# Mutating a minibinder against a FAS1-like dehydratase domain

The target was a bacterial FAS1-like dehydratase domain-containing protein.

Target sequence: MTTPLDAVHERVSSTVGTREHRDLGSIRPDEAVAFARACAEADPRYLDPDRPDFAVHPLYVPSLLRGPSGADDDAYRTDGMFADEVPGTSGLDVRLMAGGQDIEFHRRPPLGERIEVDRTVARVEWKGSGDARFLLITVVKTYRASAAGALATVTERFIVR

Starting binder sequence: MKIYSYGNNLILADDYEDDKVYPMVHFAGKKIIYIDLVFMPFKDGRKATVLGRFPFEKDDPTAKKILSILRSSKSVKEAIDRLVEAGIIEEV

Modelled complex:
Amino acid sequence: MTTPLDAVHERVSSTVGTREHRDLGSIRPDEAVAFARACAEADPRYLDPDRPDFAVHPLYVPSLLRGPSGADDDAYRTDGMFADEVPGTSGLDVRLMAGGQDIEFHRRPPLGERIEVDRTVARVEWKGSGDARFLLITVVKTYRASAAGALATVTERFIVR
Amino acid sequence: MKIYSYGNNLILADDYEDDKVYPMVHFAGKKIIYIDLVFMPFKDGRKATVLGRFPFEKDDPTAKKILSILRSSKSVKEAIDRLVEAGIIEEV
Repeated sequence: MTTPLDAVHERVSSTVGTREHRDLGSIRPDEAVAFARACAEADPRYLDPDRPDFAVHPLYVPSLLRGPSGADDDAYRTDGMFADEVPGTSGLDVRLMAGGQDIEFHRRPPLGERIEVDRTVARVEWKGSGDARFLLITVVKTYRASAAGALATVTERFIVR
Repeated sequence: MKIYSYGNNLILADDYEDDKVYPMVHFAGKKIIYIDLVFMPFKDGRKATVLGRFPFEKDDPTAKKILSILRSSKSVKEAIDRLVEAGIIEEV
């Protein structure tokens, strides 16, 4: 007897280590400034593109996944995640909960360079016991620029029940 | 570490009195679909942690209230205290 949770485990486990690649385009100064303002940033380095020390806010890198205007409404679940935010869970009757993210920044994001992301399911683990068990799925996203190299690594945890 | 709830979503926080808080706002079209509470303890921006997520359905007016609190708070502790005082989150 296969439960929805068993089906998630089987599907996601088959994807462990598989890289999914996505082109995020390049960063424009006006979009980076708009992001910094939305985040209540006060440091003029992130707000004034005419400064010689102008920089893109490091948090803008992971936000590129959604684009400056976000994605279409039909790309999102009612909980705010993409329909296939965790590979292999699309179409299954399960609840996905965000279990937090850790972000490591490697380099300042460049303007005008192509930005790319690779997503990988790193681990799928059963947690709890019996009827209260759930899955903990760890996803790693690596953002990089075509010339500058690694920009950020995001490690995300998802709870499936 | 303390745990707070927003509906079915958990927020995991320590007492971060002097650290910056950032709202990462996520859109679908023009609608805010969730706000992430981001803790970024280092001035040089080497690391950040997403402490929790506030998802919204449709045009929930709570989104603007949360954003206002996060934007005007100087620390994670201040933001959490104000969210609790406003009745938006509850300590578990």

All structures and binding effects here were computed, not measured.

## Around target L59 and the strand from Q101 to F105

The first candidate carried V38→Y and K47→L. In the starting binder, the initial reference, V38 rested against target L59, while K47 grazed target I103 and F105. The change was predicted to hurt binding severely. The candidate could not be placed on the target with confidence. Tyrosine may have been too bulky beside L59, though the two mutations were not separated.

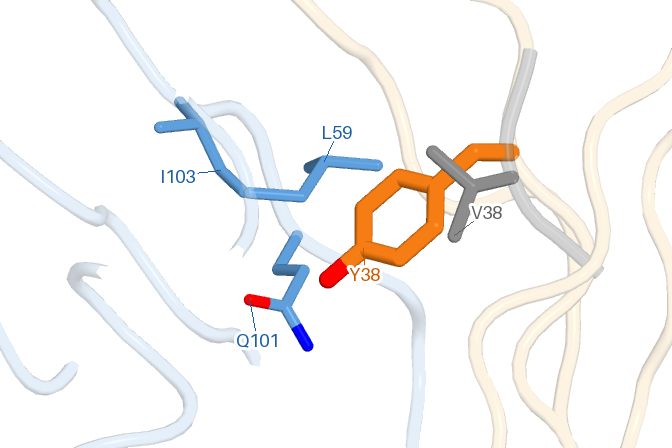
V38→Y near target L59, Q101 and I103, with the old side chain gray, the new one orange and target residues blue. In every panel, a dashed line is a polar contact in that particular model; the text follows the consensus of the predictions, so the two can differ.

Next came G45→W and V50→H. Binder G45 skimmed target P58 and F105, and V50 met target Q101 through packing and a backbone hydrogen bond. Per the model, the pair probably impaired recognition of the target. W45 spread over target P58, F105, R107 and R108, and H50 kept valine's contacts, but binder A48 lost its packing against F105. The added surface perhaps failed to repay that loss.

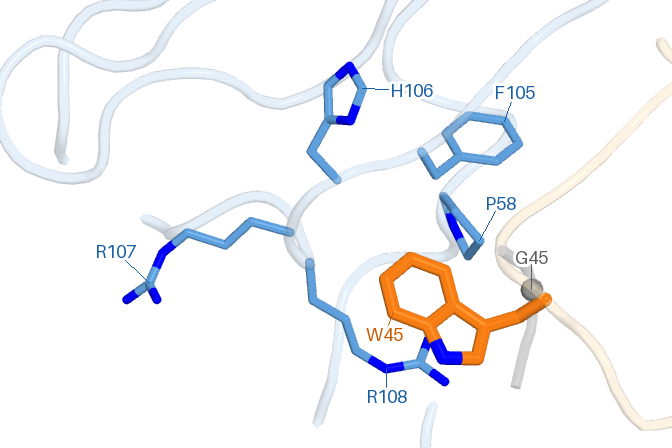
G45→W with target P58, F105, H106, R107 and R108.

M24→R and H26→Q altered the binder's third strand, where M24 lay against target F35, L59 and S63, and H26 just reached target R66. The expected effect on affinity was beneficial, and this candidate became the reference. R24 still packed against F35 and L59 and added a hydrogen bond to target Q101. Q26 hydrogen-bonded to S63 and leaned on R66. Side chains able both to pack and to hydrogen-bond plausibly suited this partly polar patch.

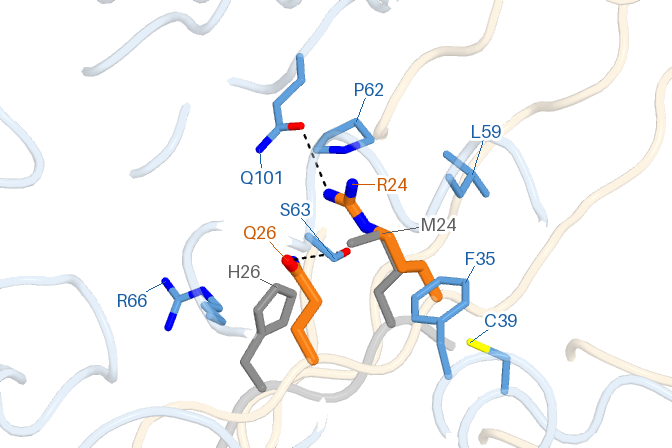
M24→R and H26→Q among target F35, L59, S63, R66 and Q101.

R24→E and V50→A replaced the new arginine, with its contacts to target F35, L59 and Q101, and the valine paired with Q101. Binding was expected to be much weaker than the reference's. The binder shifted, and E24 gave up those partners for target C39, while A50 retained valine's contacts. A shorter, negatively charged side chain probably fitted poorly beside the hydrophobic F35 and L59, though alanine may also have cost something.

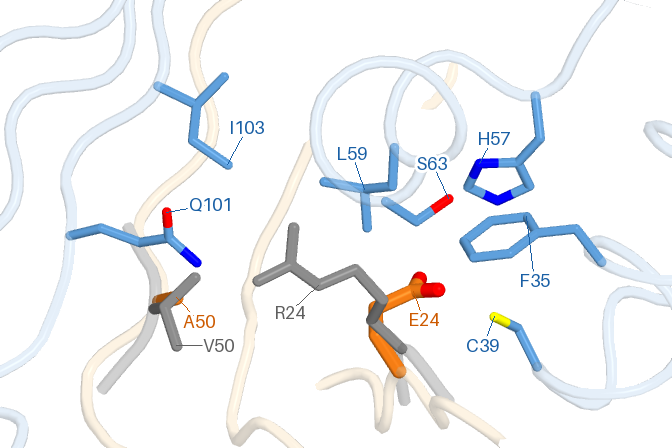
R24→E and V50→A with target F35, C39, L59, Q101 and I103.

R46→M and A48→L changed residues whose backbones bonded to target F105 and I103, respectively; A48 also nestled against both. The candidate was expected to fall short of the reference in binding the target. Both backbone bonds survived, and L48 reached target L59, but binder V38 lost its contact there. The larger leucine may have crowded a space that was already filled.

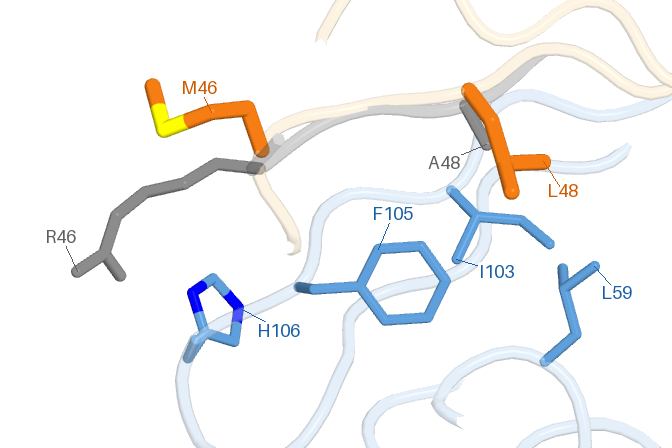
A48→L and R46→M beside target L59, I103, F105 and H106.

V38→L and M40→L followed. Both original residues touched target L59, and M40 also touched target H57. Predicted binding suffered. L38 stayed against L59, but L40 had no lasting contact with the target. Branched leucine may have lacked the reach of methionine's flexible chain, although a cost at position 38 could not be excluded.

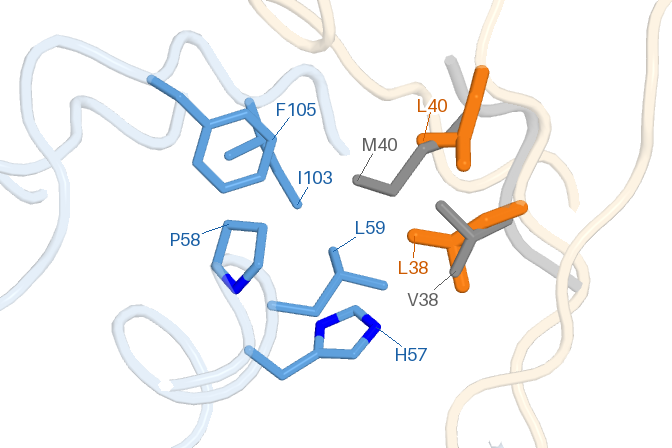
V38→L and M40→L near target H57, P58, L59, I103 and F105.

## Along the target surface from R66 to G80

F27→S was combined with A48→L. Binder F27 covered target P68 and S69 and bonded through its backbone to target R66, while A48 sat against target I103 and F105. The change hurt computed binding badly. S27 made only glancing contacts, L48 traded packing against I103 for target L59, and binder Y22 lost target C39, E41 and H57. Since the earlier A48→L candidate had fallen less far, removing the phenylalanine's nonpolar surface probably added to the damage.

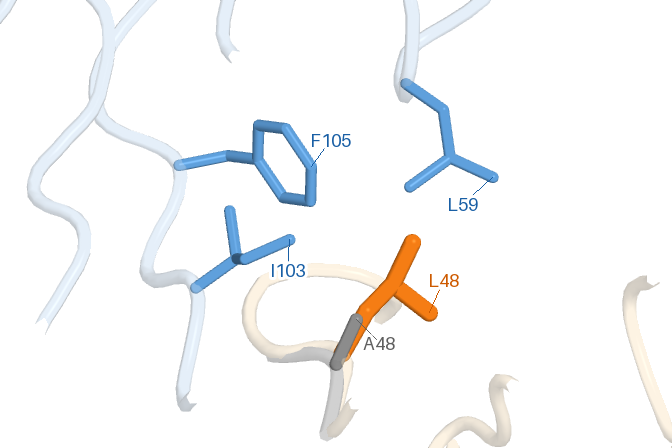
A48→L with target L59, I103 and F105.

G29→R and V50→A exchanged a loop glycine that brushed target S69, A71, D73 and Y76, and the valine opposite target Q101. Per the model, recognition was probably greatly impaired. R29 lay along D73 and Y76 and hydrogen-bonded to the backbone of target R77, and A50 stayed paired with Q101. However, binder R24 left target L59, and binder K30 lost its backbone bond to D73. The loop may have needed glycine's flexibility, but V50→A, present in two steep declines, was also suspect.

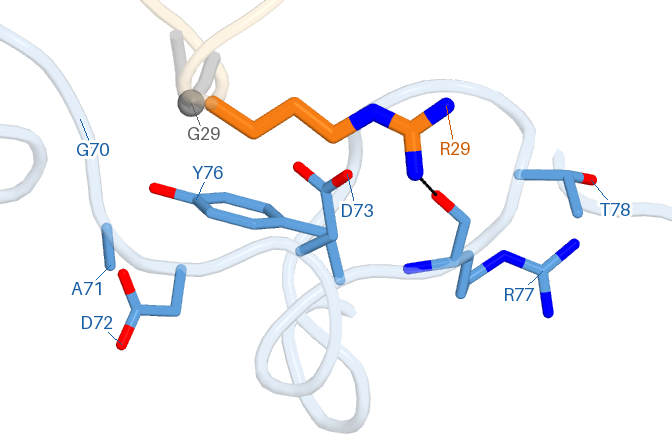
G29→R beside target A71, D73, Y76 and R77.

The next candidate carried F27→P and R71→K. F27 contacted target R66, P68 and S69. R71, on a binder helix, bonded to the backbones of target C39 and A40 and formed a salt bridge with target E41. The predicted effect on affinity was beneficial, and both mutations entered the reference. P27 rested on S69 and K71 only on A40, while binder N8 gained hydrogen bonds to target D79 and R95 and contact with target M97. Proline's constrained backbone might have favored this wider fit, but neither mutation was tested alone.

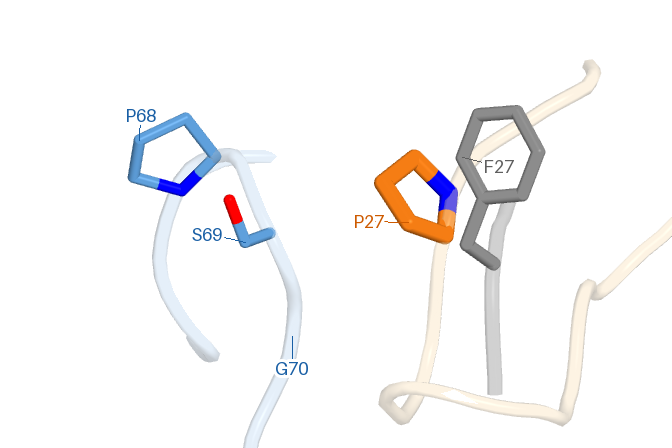
F27→P next to target P68, S69 and G70.

A28→K came with R46→T. A28 made backbone bonds to target A71 and Y76 and lay against the latter, and R46 paired with the backbone of target F105. Modelled binding was weaker than the reference's. Both new residues kept those contacts, and binder R53 gained a salt bridge with target E156. Nearby, however, binder P27 lost target S69 and binder K30 lost its bond to A71, suggesting that lysine disturbed the loop.

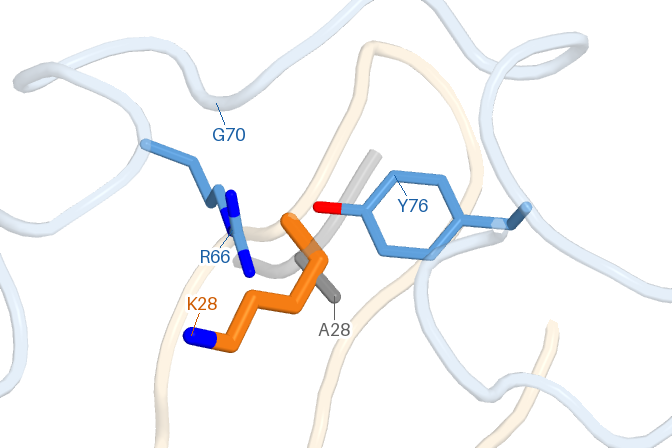
A28→K with target R66, G70 and Y76.

## The binder's periphery and the contact at target G80

K20→P and F39→V changed a loop residue and a fourth-strand residue, neither in sustained contact with the target. The candidate was expected to surpass the reference in binding, and it became the new reference. P20 and V39 did not engage the target either, so contacts did not explain the gain. An effect on the binder's own shape or rigidity was one possibility.

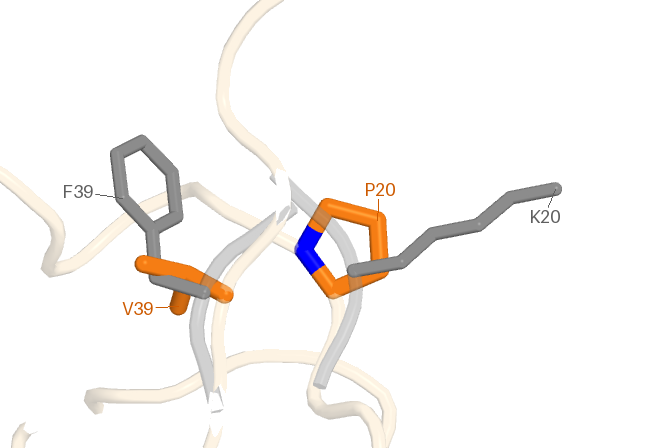
K20→P and F39→V, with no target residue close enough to draw.

Y34→Q and G45→P replaced a tyrosine hydrogen-bonded to the backbone of target G80 and a glycine at the fringe of target F105. Predicted binding was essentially unaffected, and the reference was retained. Q34 only grazed target R66, D79 and G80, and P45 remained marginal. New contacts from binder Q26 and P27 to R66 may have offset the missing bond.

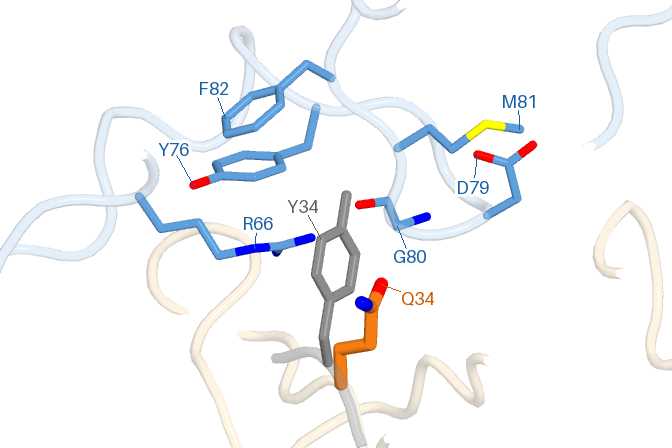
Y34→Q near target R66, Y76, D79 and G80.

G45→P was then paired with L12→P. L12 had no consistent target partner, and G45 lightly touched target F105. The change was computed to be roughly neutral for binding and was not kept. P12 just reached target G99, and P45 just reached F105. Both loop positions appeared to tolerate proline while contributing little to the interface.

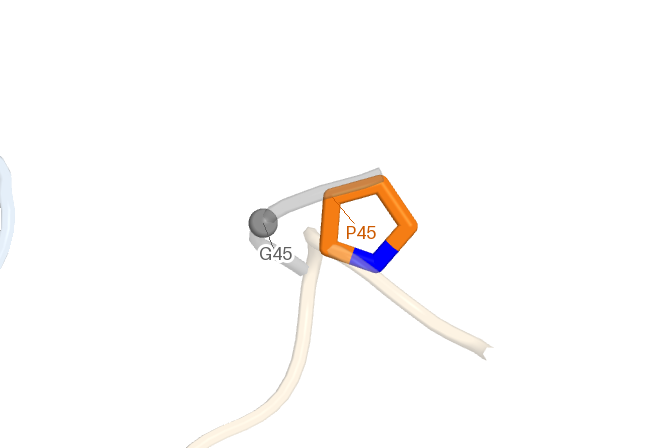
G45→P, with no target residue near enough to be shown.

D14→S and L37→I altered a loop and the fourth strand at residues that did not regularly meet the target. Per the model, they probably impaired recognition. Neither replacement formed a stable contact. Elsewhere, binder N8, Y22 and I32 lost packing against target M97, C39 and Y76, respectively, while binder Y34 gained contacts. The cause was unclear and presumably indirect.

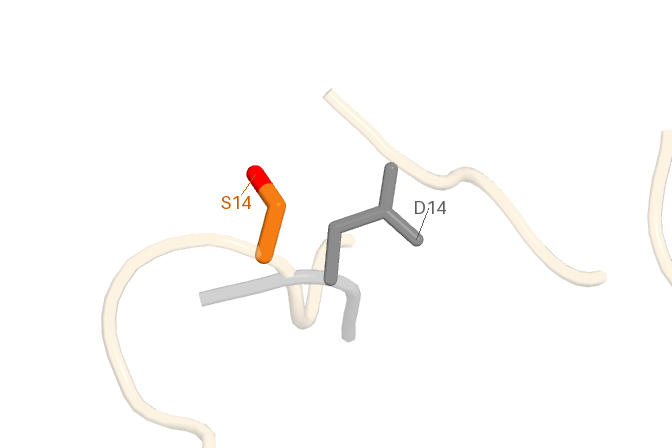
D14→S, with no target residue within drawing range.

Y34→Q returned alongside F54→L. Y34 bonded to the backbone of target G80, whereas F54 had no persistent target contact. Little or no effect on affinity was expected, and the reference stood. Q34 again lost the bond, and L54 stayed off the interface. Binder Y22 lost contacts, while binder R24 bonded to target Q101. With two similar results for Y34→Q, the tyrosine's hydrogen bond looked dispensable.

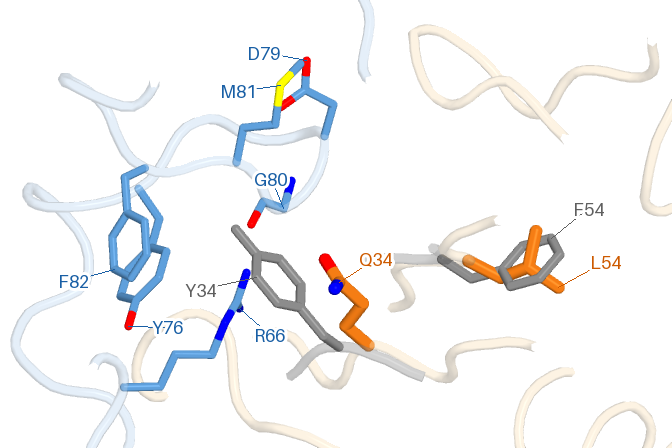
Y34→Q and F54→L with target R66, Y76, D79, G80 and M81.

## The binder's third strand and its neighbors

R24→N was tried with G29→Q. In this reference, R24 lay against target F35 and C39 and hydrogen-bonded to the backbone of target L59, while G29 skirted target residues between S69 and Y76. Binding was expected to be far weaker than the reference's. No reliable bound arrangement emerged. Asparagine was plausibly too short to replace arginine, though the loss of glycine may also have mattered.

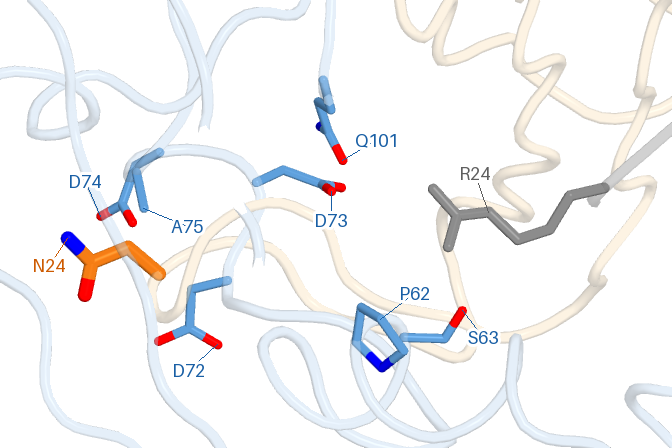
R24→N laid onto the earlier design's pose, with target P62, S63, D73 and Q101 among the residues drawn.

L12→P and R24→H changed a leucine without a regular target partner and the arginine that contacted target F35, C39 and L59. The candidate was predicted to fall short of the reference in binding. H24 touched C39 and L59 but lacked the F35 contact and the hydrogen bond, and P12 brushed target G99. Because L12→P had appeared tolerable earlier, histidine's shorter reach was the likelier cause.

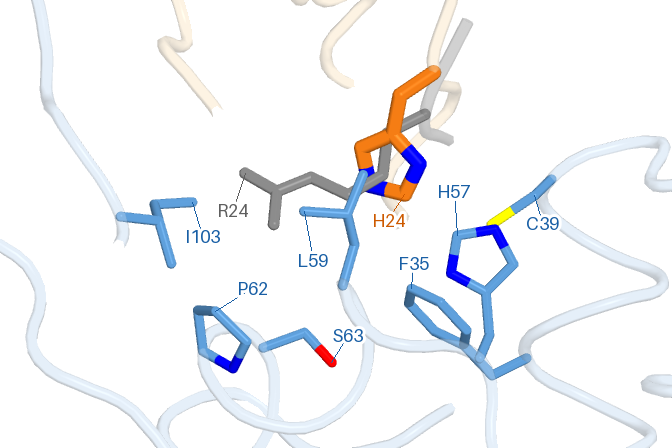
R24→H among target F35, C39, H57, L59 and S63.

P27→L and Y34→A replaced the proline, now resting on target P68, and the tyrosine bonded to target G80. Modelled binding suffered. L27 instead met target A38 and made a backbone bond to target Y76, while A34 scarcely reached G80. Binder Q26 lost its hydrogen bond to target S63, as did binder N8 to target D79. Releasing proline's constraint may have loosened the fit, but tolerance of glutamine at 34 did not establish that alanine was harmless.

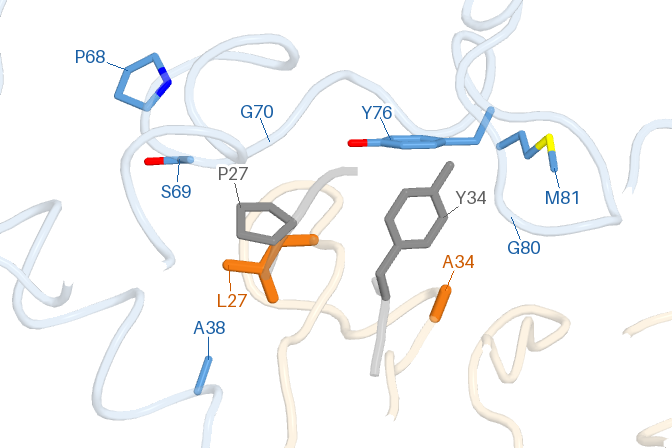
P27→L and Y34→A with target A38, P68, Y76 and G80.

## The whole interface

The best design carried K20→P, M24→R, H26→Q, F27→P, F39→V and R71→K. It was predicted to bind far better than the starting binder, with a confidently modelled interface.

Final binder sequence: MKIYSYGNNLILADDYEDDPVYPRVQPAGKKIIYIDLVVMPFKDGRKATVLGRFPFEKDDPTAKKILSILKSSKSVKEAIDRLVEAGIIEEV

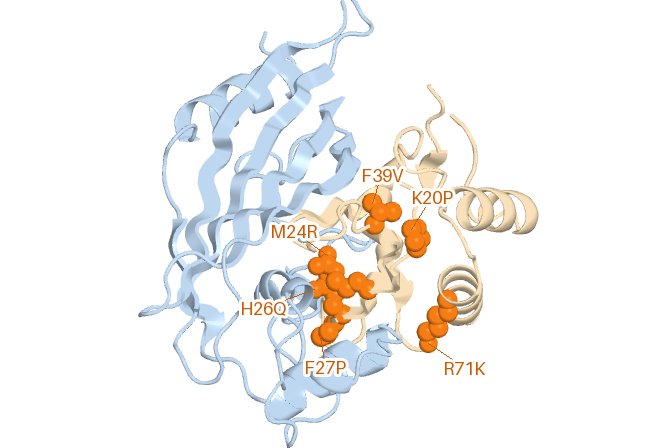
The final complex, with the target pale blue, the binder pale orange and side chains that differ from the start as orange spheres.

The predictions favored a binder that paired its backbone with the target's: binder R46, A48 and V50 with target F105, I103 and Q101, binder N8 and L10 with target A98, and binder A28 and K30 with target A71. Near target H57, L59 and the adjoining strand, they favored closely fitted nonpolar side chains, namely valine at 38 and 50, methionine at 40 and a small alanine at 48.

On the binder's third strand, the preferred combination was a long arginine at 24 that both packed and hydrogen-bonded, glutamine at 26 facing target S63, and proline at 27 by target P68. Binder Y22, never mutated, bridged target C39, E41, H57 and L59. Small residues were favored at 28 and 29, while position 34 accepted glutamine and positions 12 and 45 accepted proline.

Because mutations came in pairs, these individual preferences remained inferences. The predictions argued against shorter or acidic residues at 24, extra bulk at 38 or 48, and large loop side chains whose new contacts came at the expense of existing ones. They also argued against treating positions away from the target as free to change, since mutations there moved predicted binding in both directions.